Nanobody mutations against a bacterial peroxiredoxin

Our target is a bacterial peroxiredoxin: MMENNKKMLVFCGSDDPSKSFPPFMLGCGAQAMDMELTLFFTLSGLNIIRRGYAERIQLPGAPKTLPEFLQIAKENGARFIACSAAFPILGIKGDDFIEGVEYGGIAEFVSLAEEADVVLTFC

We start from this nanobody, numbered straight along its chain: QVQLVESGGGLVQPGGRLRLSCAASGFTFSTYSMQWYRQSPGTERELVAAISSRGLYTDYGDSVKGRFTISRDNAKTTVYLEMNSLKPEDTATYYCSAVLRGRSYWGRGTQVTVSS

Here is the predicted structure of the unmutated complex.
């Protein structure tokens, strides 16, 4: 009861390496501090969770690869939410994602943000 | 403990209709998205439909789009799959699924057989 799990919500709007690695560096760090992590993926950020795509996103000098970060966050109970509102705009089908992805949209993001202790955005 | 219990499967003729239900318990149903998958013998499990936690967003597999409708009732903690214009290719075991914090949970499945 003394330790309440604070909640971190991260908006992931881009697959640019400088915008796709920090969500996991900070997010996995938050999990190590006993925070609950939720990552919300939209726009080109959806590529981070598409099958076979994270391997192509590279940041020289990073301490881990993006697939390694994804696995760590998932093993520690992170929620991965794909913004389905972006699917029609981008021509994406929902079965293109890695295992363990949830479906949501703007309503879910706003509701989660209302309850979050920390909200970070990377676009 | 998480439980997902599918029902409503059966034998139906081509062009027929069925409605599947999945009763959920053991977690905060209204917080999580829900999915339907199907699998035929010798094939990989495939996504049929997904619905967001509030029911506002849906997605469908290409082969069922326009024929199947996913819906949910958060008060009854139940997700549904309305299947219309059924084809022999829709013959499969249908599974209800949820992802809770990165982990997938599955029901036992309900058999749908479309045959003349």
């Amino acid at each position: 009861m003394m330790e309440n799990n604070k909640k971190m919500l991260v908006f992931c709007g881009s697959d640019d390496p400088s915008k796709s690695f920090p969500p996991f560096m900070l997010g996995c760090g938050a999990q190590a501090m006993d925070m609950e992590l939720t990552l919300f993926f939209t726009l080109s950020g959806l590529n981070i969770i598409r099958r076979g795509y994270a391997e192509r996103i590279q940041l020289p000098g990073a301490p881990k690869t993006l697939p390694e970060f994804l696995q760590i966050a998932k093993e520690n109970g992170a929620r991965f939410i794909a913004c389905s509102a972006a699917f029609p705009i981008l021509g994406i089908k929902g079965d293109d994602f890695i295992e363990g992805v949830e479906y949501g949209g703007i309503a879910e993001f706003v509701s989660l943000a209302e309850e979050a202790d920390v909200v970070l955005t990377f676009c | 403990q998480v439980q997902l219990v599918e029902s409503g499967g059966g034998l139906v003729q081509p062009g027929g209709r069925l409605r599947l239900s999945c009763a959920a318990s053991g977690f905060t149903f209204s917080t999580y998205s829900m999915q339907w998958y199907r699998q035929s013998p010798g094939t990989e499990r495939e996504l049929v439909a997904a619905i967001s936690s509030r029911g506002l967003y849906t997605d469908y597999g290409d082969s069922v789009k326009g024929r199947f409708t996913i819906s949910r009732d958060n008060a009854k903690t139940t997700v549904y799959l309305e299947m219309n214009s059924l084809k022999p290719e829709d013959t499969a075991t249908y599974y209800c699924s949820a992802v809770l914090r990165g982990r997938s949970y599955w029901g036992r499945g309900t058999q749908v057989t479309v045959s003349s």

All the structures and changes in binding we discuss are predictions, not measurements.

Our first candidate carries S52Q and Y57N, both in the nanobody's CDR2, and the calculation strongly disfavors it. In the starting design, S52 rests against target G104 and hydrogen-bonds to E108, while Y57 covers target G104, G105 and E108 and bonds to the backbone of I106 and A107. The mutant cannot be placed reliably on the target, and we cannot say which mutation is responsible. The starting design remains the running best.

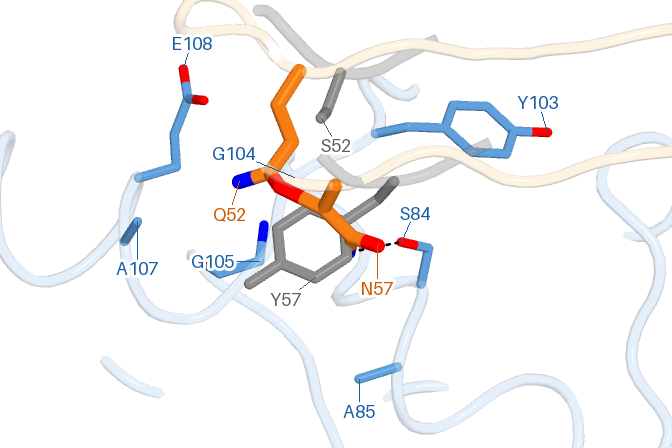
Y57N and S52Q, with old side chains in gray, new ones in orange, and target residues including G104, A107 and E108 in blue. These views use one predicted model apiece and draw its polar contacts as dashes; the description keeps to bonds found in a majority of the models.

Next is Q35K in CDR1, which is predicted to diminish binding. The glutamine lies against target Y103, and the lysine trades that contact for a hydrogen bond to the backbone of target V101. A couple of contacts appear elsewhere, but a neutral side chain seems to suit the aromatic ring better than a charged one. We keep the glutamine.

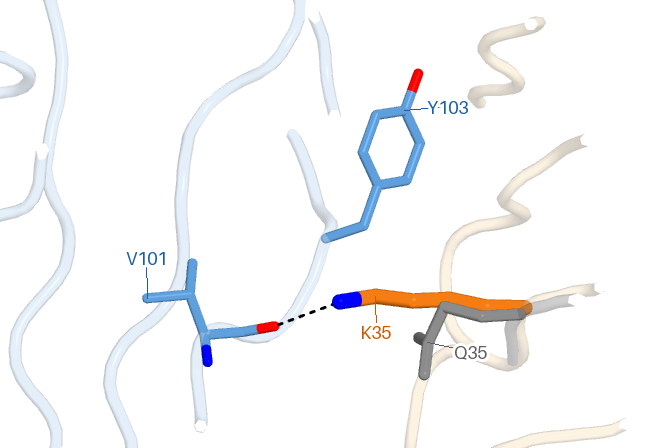
Q35K beside target V101 and Y103.

Pairing T31D in CDR1 with Y57F in CDR2 is predicted to diminish binding sharply. T31 bonds through its backbone to target R79, which aspartate could also do in principle. Phenylalanine, however, lacks the hydroxyl that lets a tyrosine side chain form hydrogen bonds. That loss may matter, but with two mutations and no trustworthy model of the complex, it is only a guess.

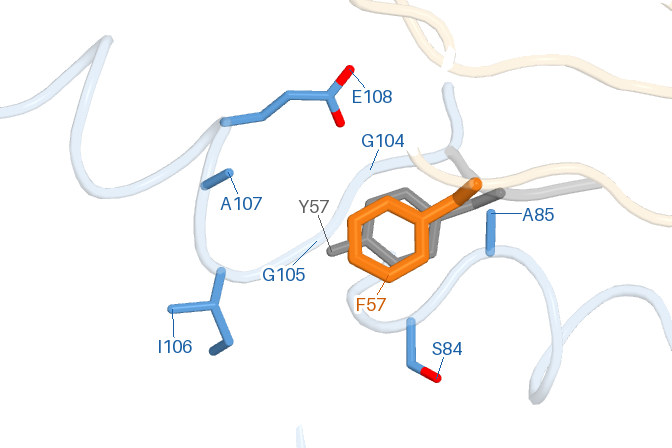
Y57F near target G104, G105, I106, A107 and E108.

Now take Y32D in CDR1 with S104Y in CDR3, a combination heavily disfavored by the calculation. Originally, the nanobody's Y32 leans on target R79, and its S104 just grazes target E99. So we remove a ring that makes a contact and add one where there may be little room. Either could hurt, and the modelled complex is too uncertain to tell us more.

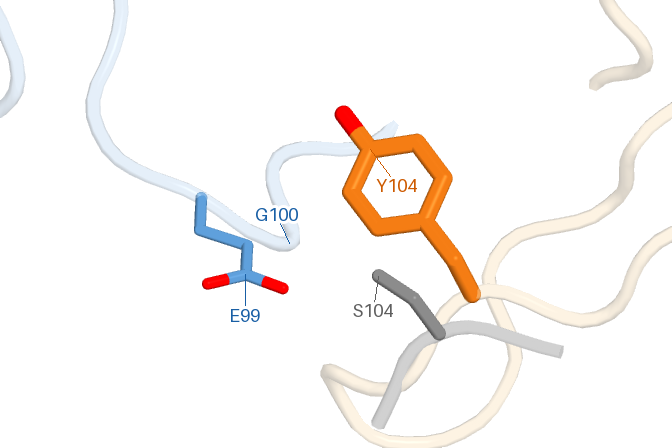
The nanobody's S104Y beside target E99 and G100.

With G102D in CDR3, predicted binding is essentially unchanged. The glycine only skims target K74, A78 and G100, and the aspartate finds no lasting partner. The nanobody's S33 and R101 pick up hydrogen bonds without any net benefit, so we stay with the starting design.

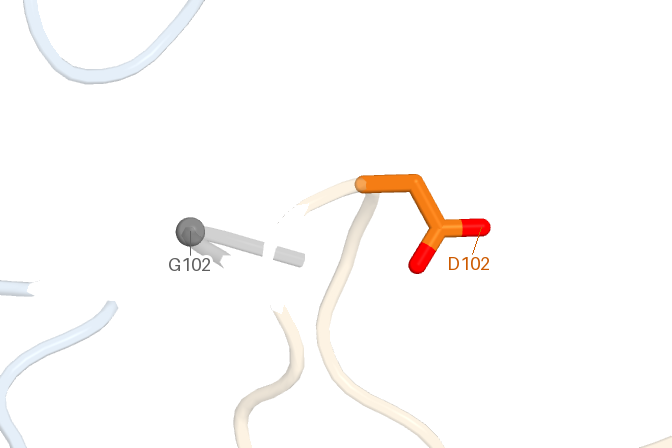
G102D, with the old nanobody laid onto the new pose and no target residue near enough to draw.

D59Y, in CDR2, is predicted to boost binding. The aspartate touches target F87 and hydrogen-bonds to the backbone of G94. Tyrosine keeps both interactions and also spreads over target K93 and G94, while the nanobody's S33 gains a backbone hydrogen bond to target E102. The likely advantage is that tyrosine offers this patch a broad ring while remaining able to hydrogen-bond. This candidate becomes the running best.

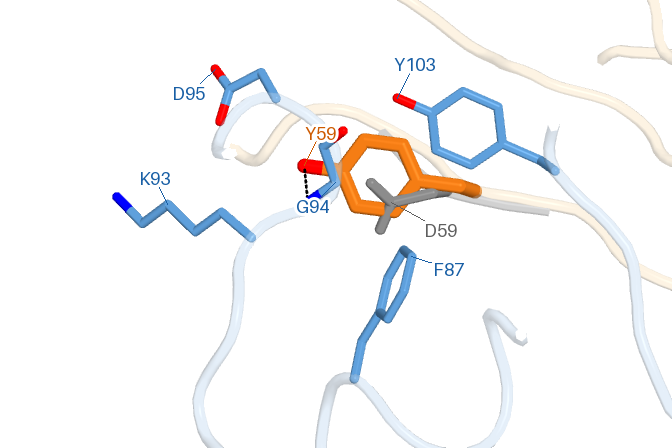
D59Y among target F87, K93, G94, D95 and Y103.

On that background we add R54L, also in CDR2, and the calculation favors it. The arginine contacts target A107 and bonds through its own backbone to E108. Leucine does both and also nestles against target E108, as does the nanobody's S52, although S53 loses a hydrogen bond to that glutamate. A compact hydrophobic side chain plausibly fits this helix surface better than a long, charged one. The running best now carries D59Y and R54L.

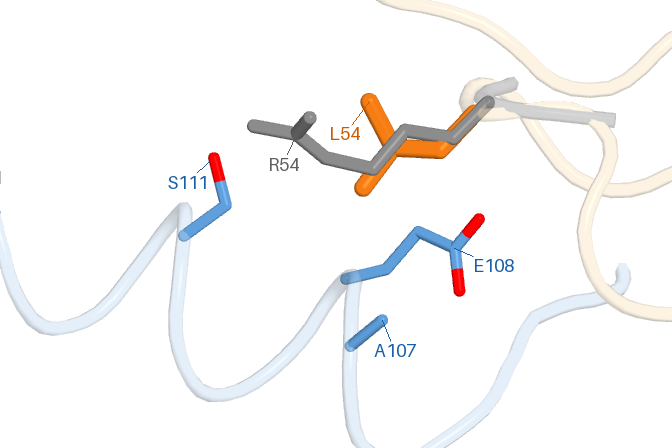
R54L against target A107, E108 and S111.

Back in CDR3, G102F is predicted to diminish binding greatly. Where glycine hardly reaches the target, phenylalanine presses against target K74, F80, I98, E99 and G100. Meanwhile, the nanobody's S33 loses its backbone bond to target E102, and R101 parts from target R79. Perhaps the ring makes room for itself by displacing its neighbors, whereas the earlier aspartate stayed clear of the surface. More contact at one position need not improve the whole interface, and we keep the glycine.

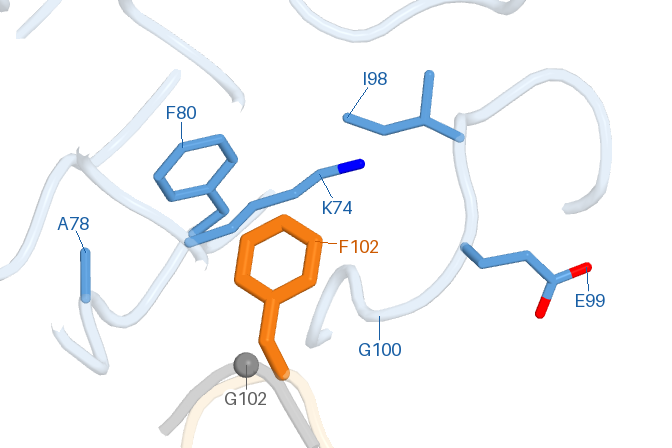
G102F among target K74, F80, I98, E99 and G100.

The calculation strongly disfavors our next candidate, S53N in CDR2. The serine's backbone hydrogen-bonds to target E108, but the asparagine makes only glancing contact there. Both neighbors suffer too: S52 comes off target G104, and L54 loses its hold on target A107 and E108. This suggests that the small serine helps the loop sit properly against the helix.

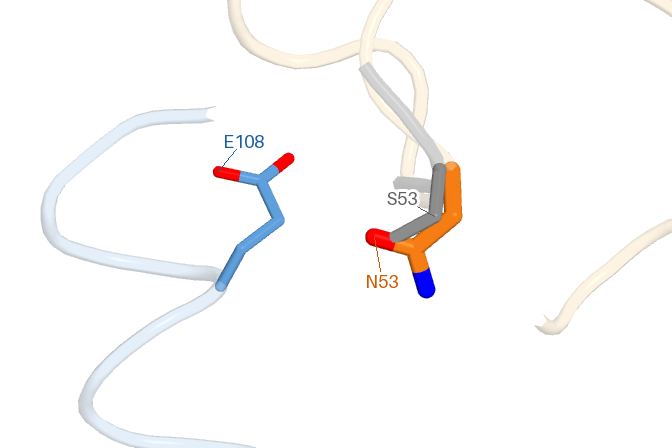
S53N beside target E108.

R101N, in CDR3, leaves predicted binding about where it was. The arginine looks busy, with a salt bridge to target E36, hydrogen bonds to the backbone of L37 and G77, and contact with R79. Asparagine holds on to target G77 alone. Losing the salt bridge may be offset by relieving the repulsion between the arginine and target R79. The running best is unchanged.

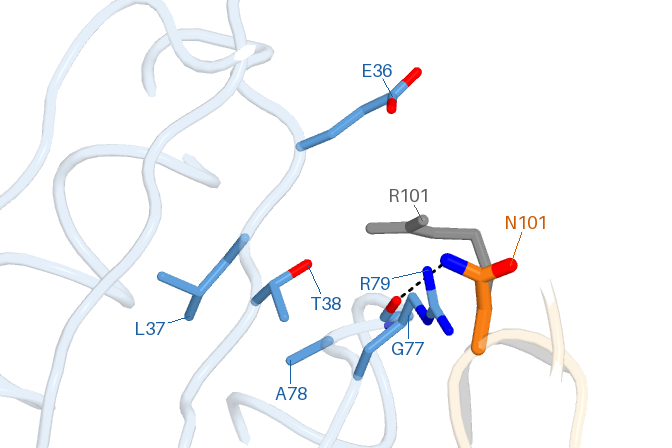
R101N near target E36, L37, G77 and R79.

Together, S52K and L54F in CDR2 are predicted to diminish binding severely. The serine and leucine both touch and hydrogen-bond to target E108, the leucine through its backbone. Lysine might seem a natural partner for that glutamate, but no dependable binding arrangement emerges. Crowding by two larger side chains is a reasonable inference, though this candidate cannot separate their effects.

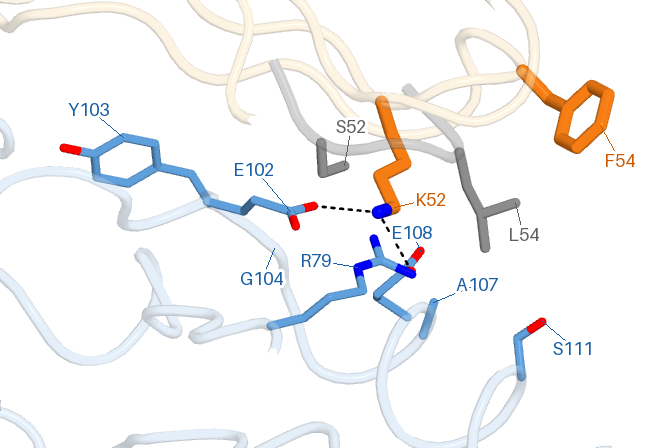
S52K and L54F, with target residues including G104, A107, E108 and S111.

For T31E in CDR1, the calculation shows no real preference. Threonine and glutamate make the same backbone hydrogen bond to target R79, and the new negative charge forms no salt bridge with it. A contact made by the main chain can plausibly survive a change of side chain. We retain the threonine.

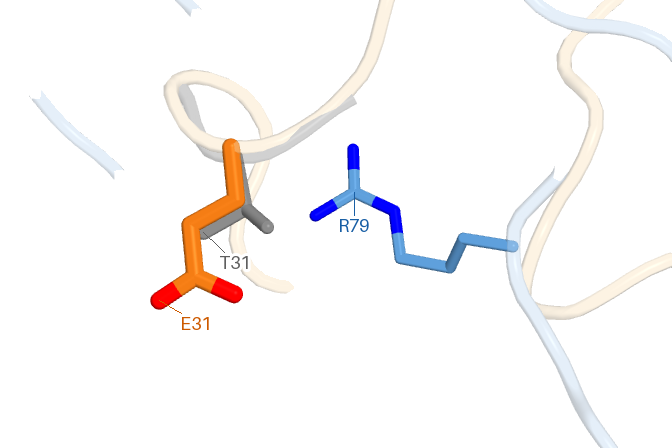
T31E beside target R79.

Next we combine S52Y in CDR2 with S104V in CDR3, and the pair is strongly disfavored by the calculation. Tyrosine reaches across target S84, Y103, G104, G105 and E108, but gives up the serine's hydrogen bond to E108. Valine settles against target E99, which serine only brushed. Despite some added contacts elsewhere, the nanobody's Y57 loses target G104 and I106, and S33 loses its backbone bond to target E102. Bulk at position 52 may be pushing neighbors aside, although we cannot rule out the valine.

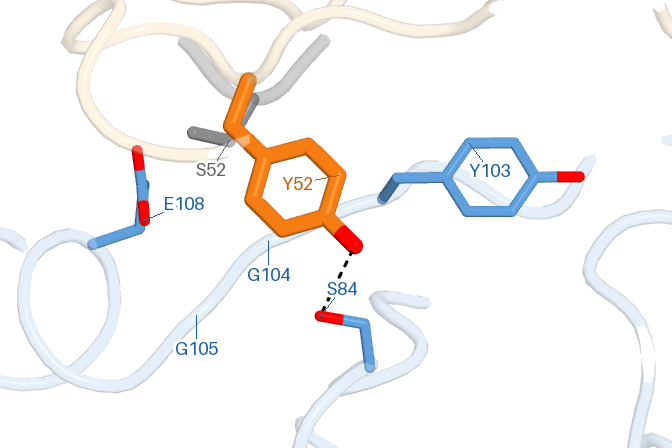
S52Y among target S84, Y103, G104, G105 and E108.

S33T in CDR1, together with the reversal Y59D in CDR2, is predicted to diminish binding substantially. Threonine keeps the serine's interactions with target E102 and Y103 and adds more with E102. Aspartate gives up the tyrosine's packing against target K93 and G94, and the nanobody's Q35, L47 and S52 each lose a contact. That agrees with the earlier preference for Y59, but the threonine may share the blame.

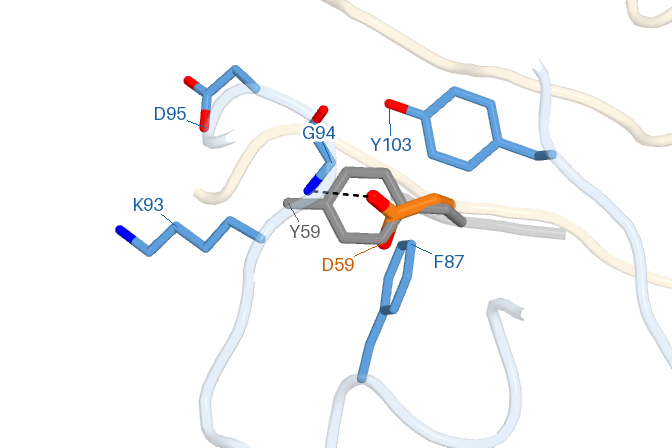
Y59D among target F87, K93, G94, D95 and Y103.

R101Q makes little difference to predicted binding. Glutamine at this CDR3 position still lies against target G77 and R79, without the arginine's backbone-directed hydrogen bonds or its salt bridge to E36. As with asparagine, removing the charge may cancel an attraction and a repulsion at once. The arginine stays.

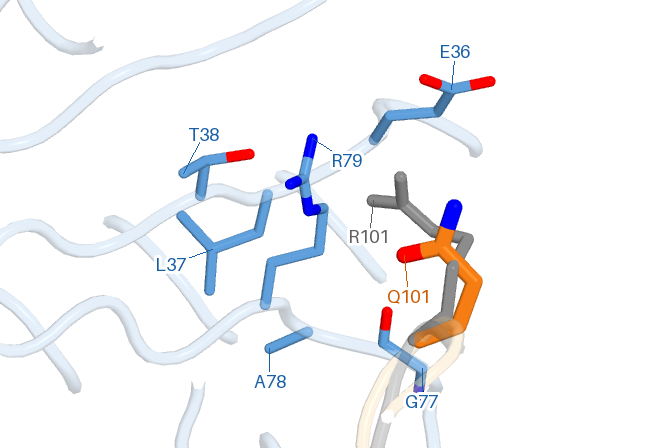
R101Q near target E36, G77 and R79.

T58Y, in CDR2, is roughly neutral in the calculation. Threonine is at the very edge of contact with target S84, and so is tyrosine. The larger side chain apparently finds nothing more to engage, and we do not carry it forward.

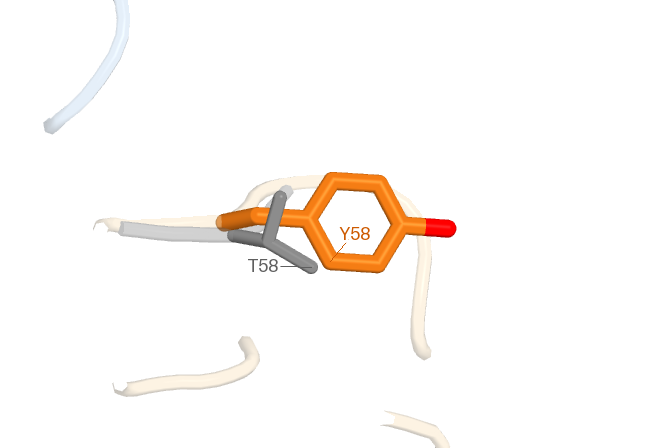
T58Y, with no target residue near enough to draw.

Now consider Y57A in CDR2 with S104R in CDR3, a pair predicted to boost binding. Alanine keeps only the contact with target G104, giving up the tyrosine's wider coverage and its bonds to the backbone of I106 and A107. Arginine turns a faint contact with target E99 into close packing and a salt bridge. Elsewhere, the nanobody's T58 gains a backbone hydrogen bond to target S84, S53 loses its backbone bond to target E108, and the charge of R101 no longer sits close to target R79. The salt bridge may help, and the smaller residue may let CDR2 resettle, but neither mutation is tested alone. Both join the running best.

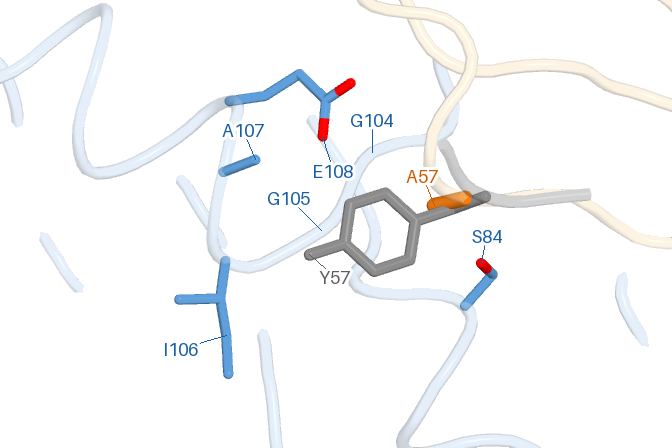
Y57A near target S84, G104, I106, A107 and E108.

S52K on its own is heavily disfavored by the calculation. Serine fits against target G104 and E108 and hydrogen-bonds to the glutamate, while the lysine mutant has no reliable placement. This time we can assign the loss to position 52. Together with the glutamine and tyrosine candidates, it suggests that this CDR2 site has room only for a small residue, even when a larger one offers a complementary charge.

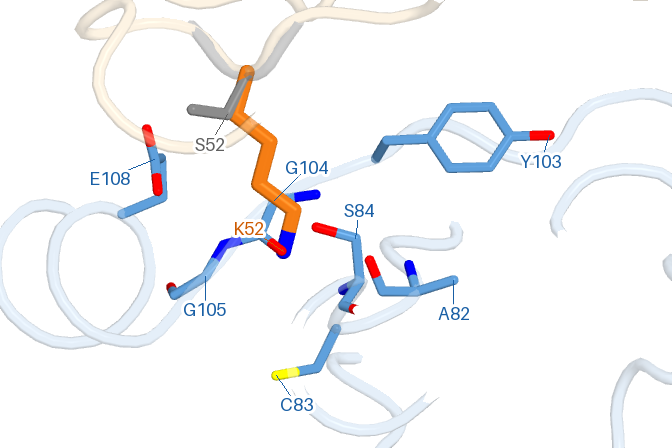
S52K laid onto the earlier design's pose, near target S84, Y103, G104 and E108.

With A57S in CDR2, predicted binding holds about level. Alanine sits against target G104, whereas serine lightly brushes S84, G104, G105 and E108. The added hydroxyl makes no hydrogen bond to the target, which may be why it brings no gain. We keep the alanine.

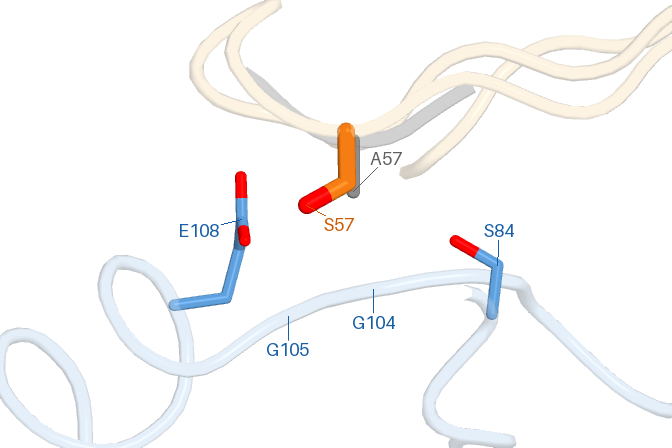
A57S near target S84, G104, G105 and E108.

The best design overall therefore carries R54L, Y57A, D59Y and S104R, and the calculation strongly favors it over the start, with a confidently modelled interface. Here is its sequence: QVQLVESGGGLVQPGGRLRLSCAASGFTFSTYSMQWYRQSPGTERELVAAISSLGLATYYGDSVKGRFTISRDNAKTTVYLEMNSLKPEDTATYYCSAVLRGRRYWGRGTQVTVSS

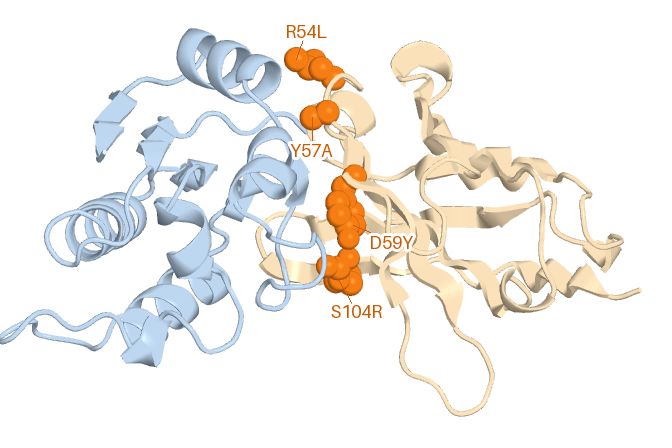
The whole final complex, with the target in pale blue, the nanobody in pale orange, and the side chains that differ from the start as orange spheres.

So what does this target want from a binder? At the target strand containing E102, Y103 and G104, the predictions favor keeping the nanobody's S33, Q35, L47 and A50 gathered around Y103, with S33 hydrogen-bonding to the strand and V99 resting against E102. At the target helix bearing A107 and E108, they favor small serines at nanobody positions 52 and 53 and a hydrophobic leucine at 54. For target F87, K93 and G94, they favor tyrosine at nanobody position 59, which supplies both a ring and a hydrogen bond, with the framework's D62 pairing with K93. They also favor a small residue at nanobody position 57 in combination with an arginine at 104 that reaches target E99.

Nanobody positions 31, 58 and 101 tolerate the substitutions we tried, even when a salt bridge is lost. What the predictions tell us to avoid in the nanobody is a long or bulky residue at 52, asparagine at 53, lysine at 35 and a large ring at 102. At each of these sites, a new side chain has to be judged by what it does to the existing contacts as well as by those it adds.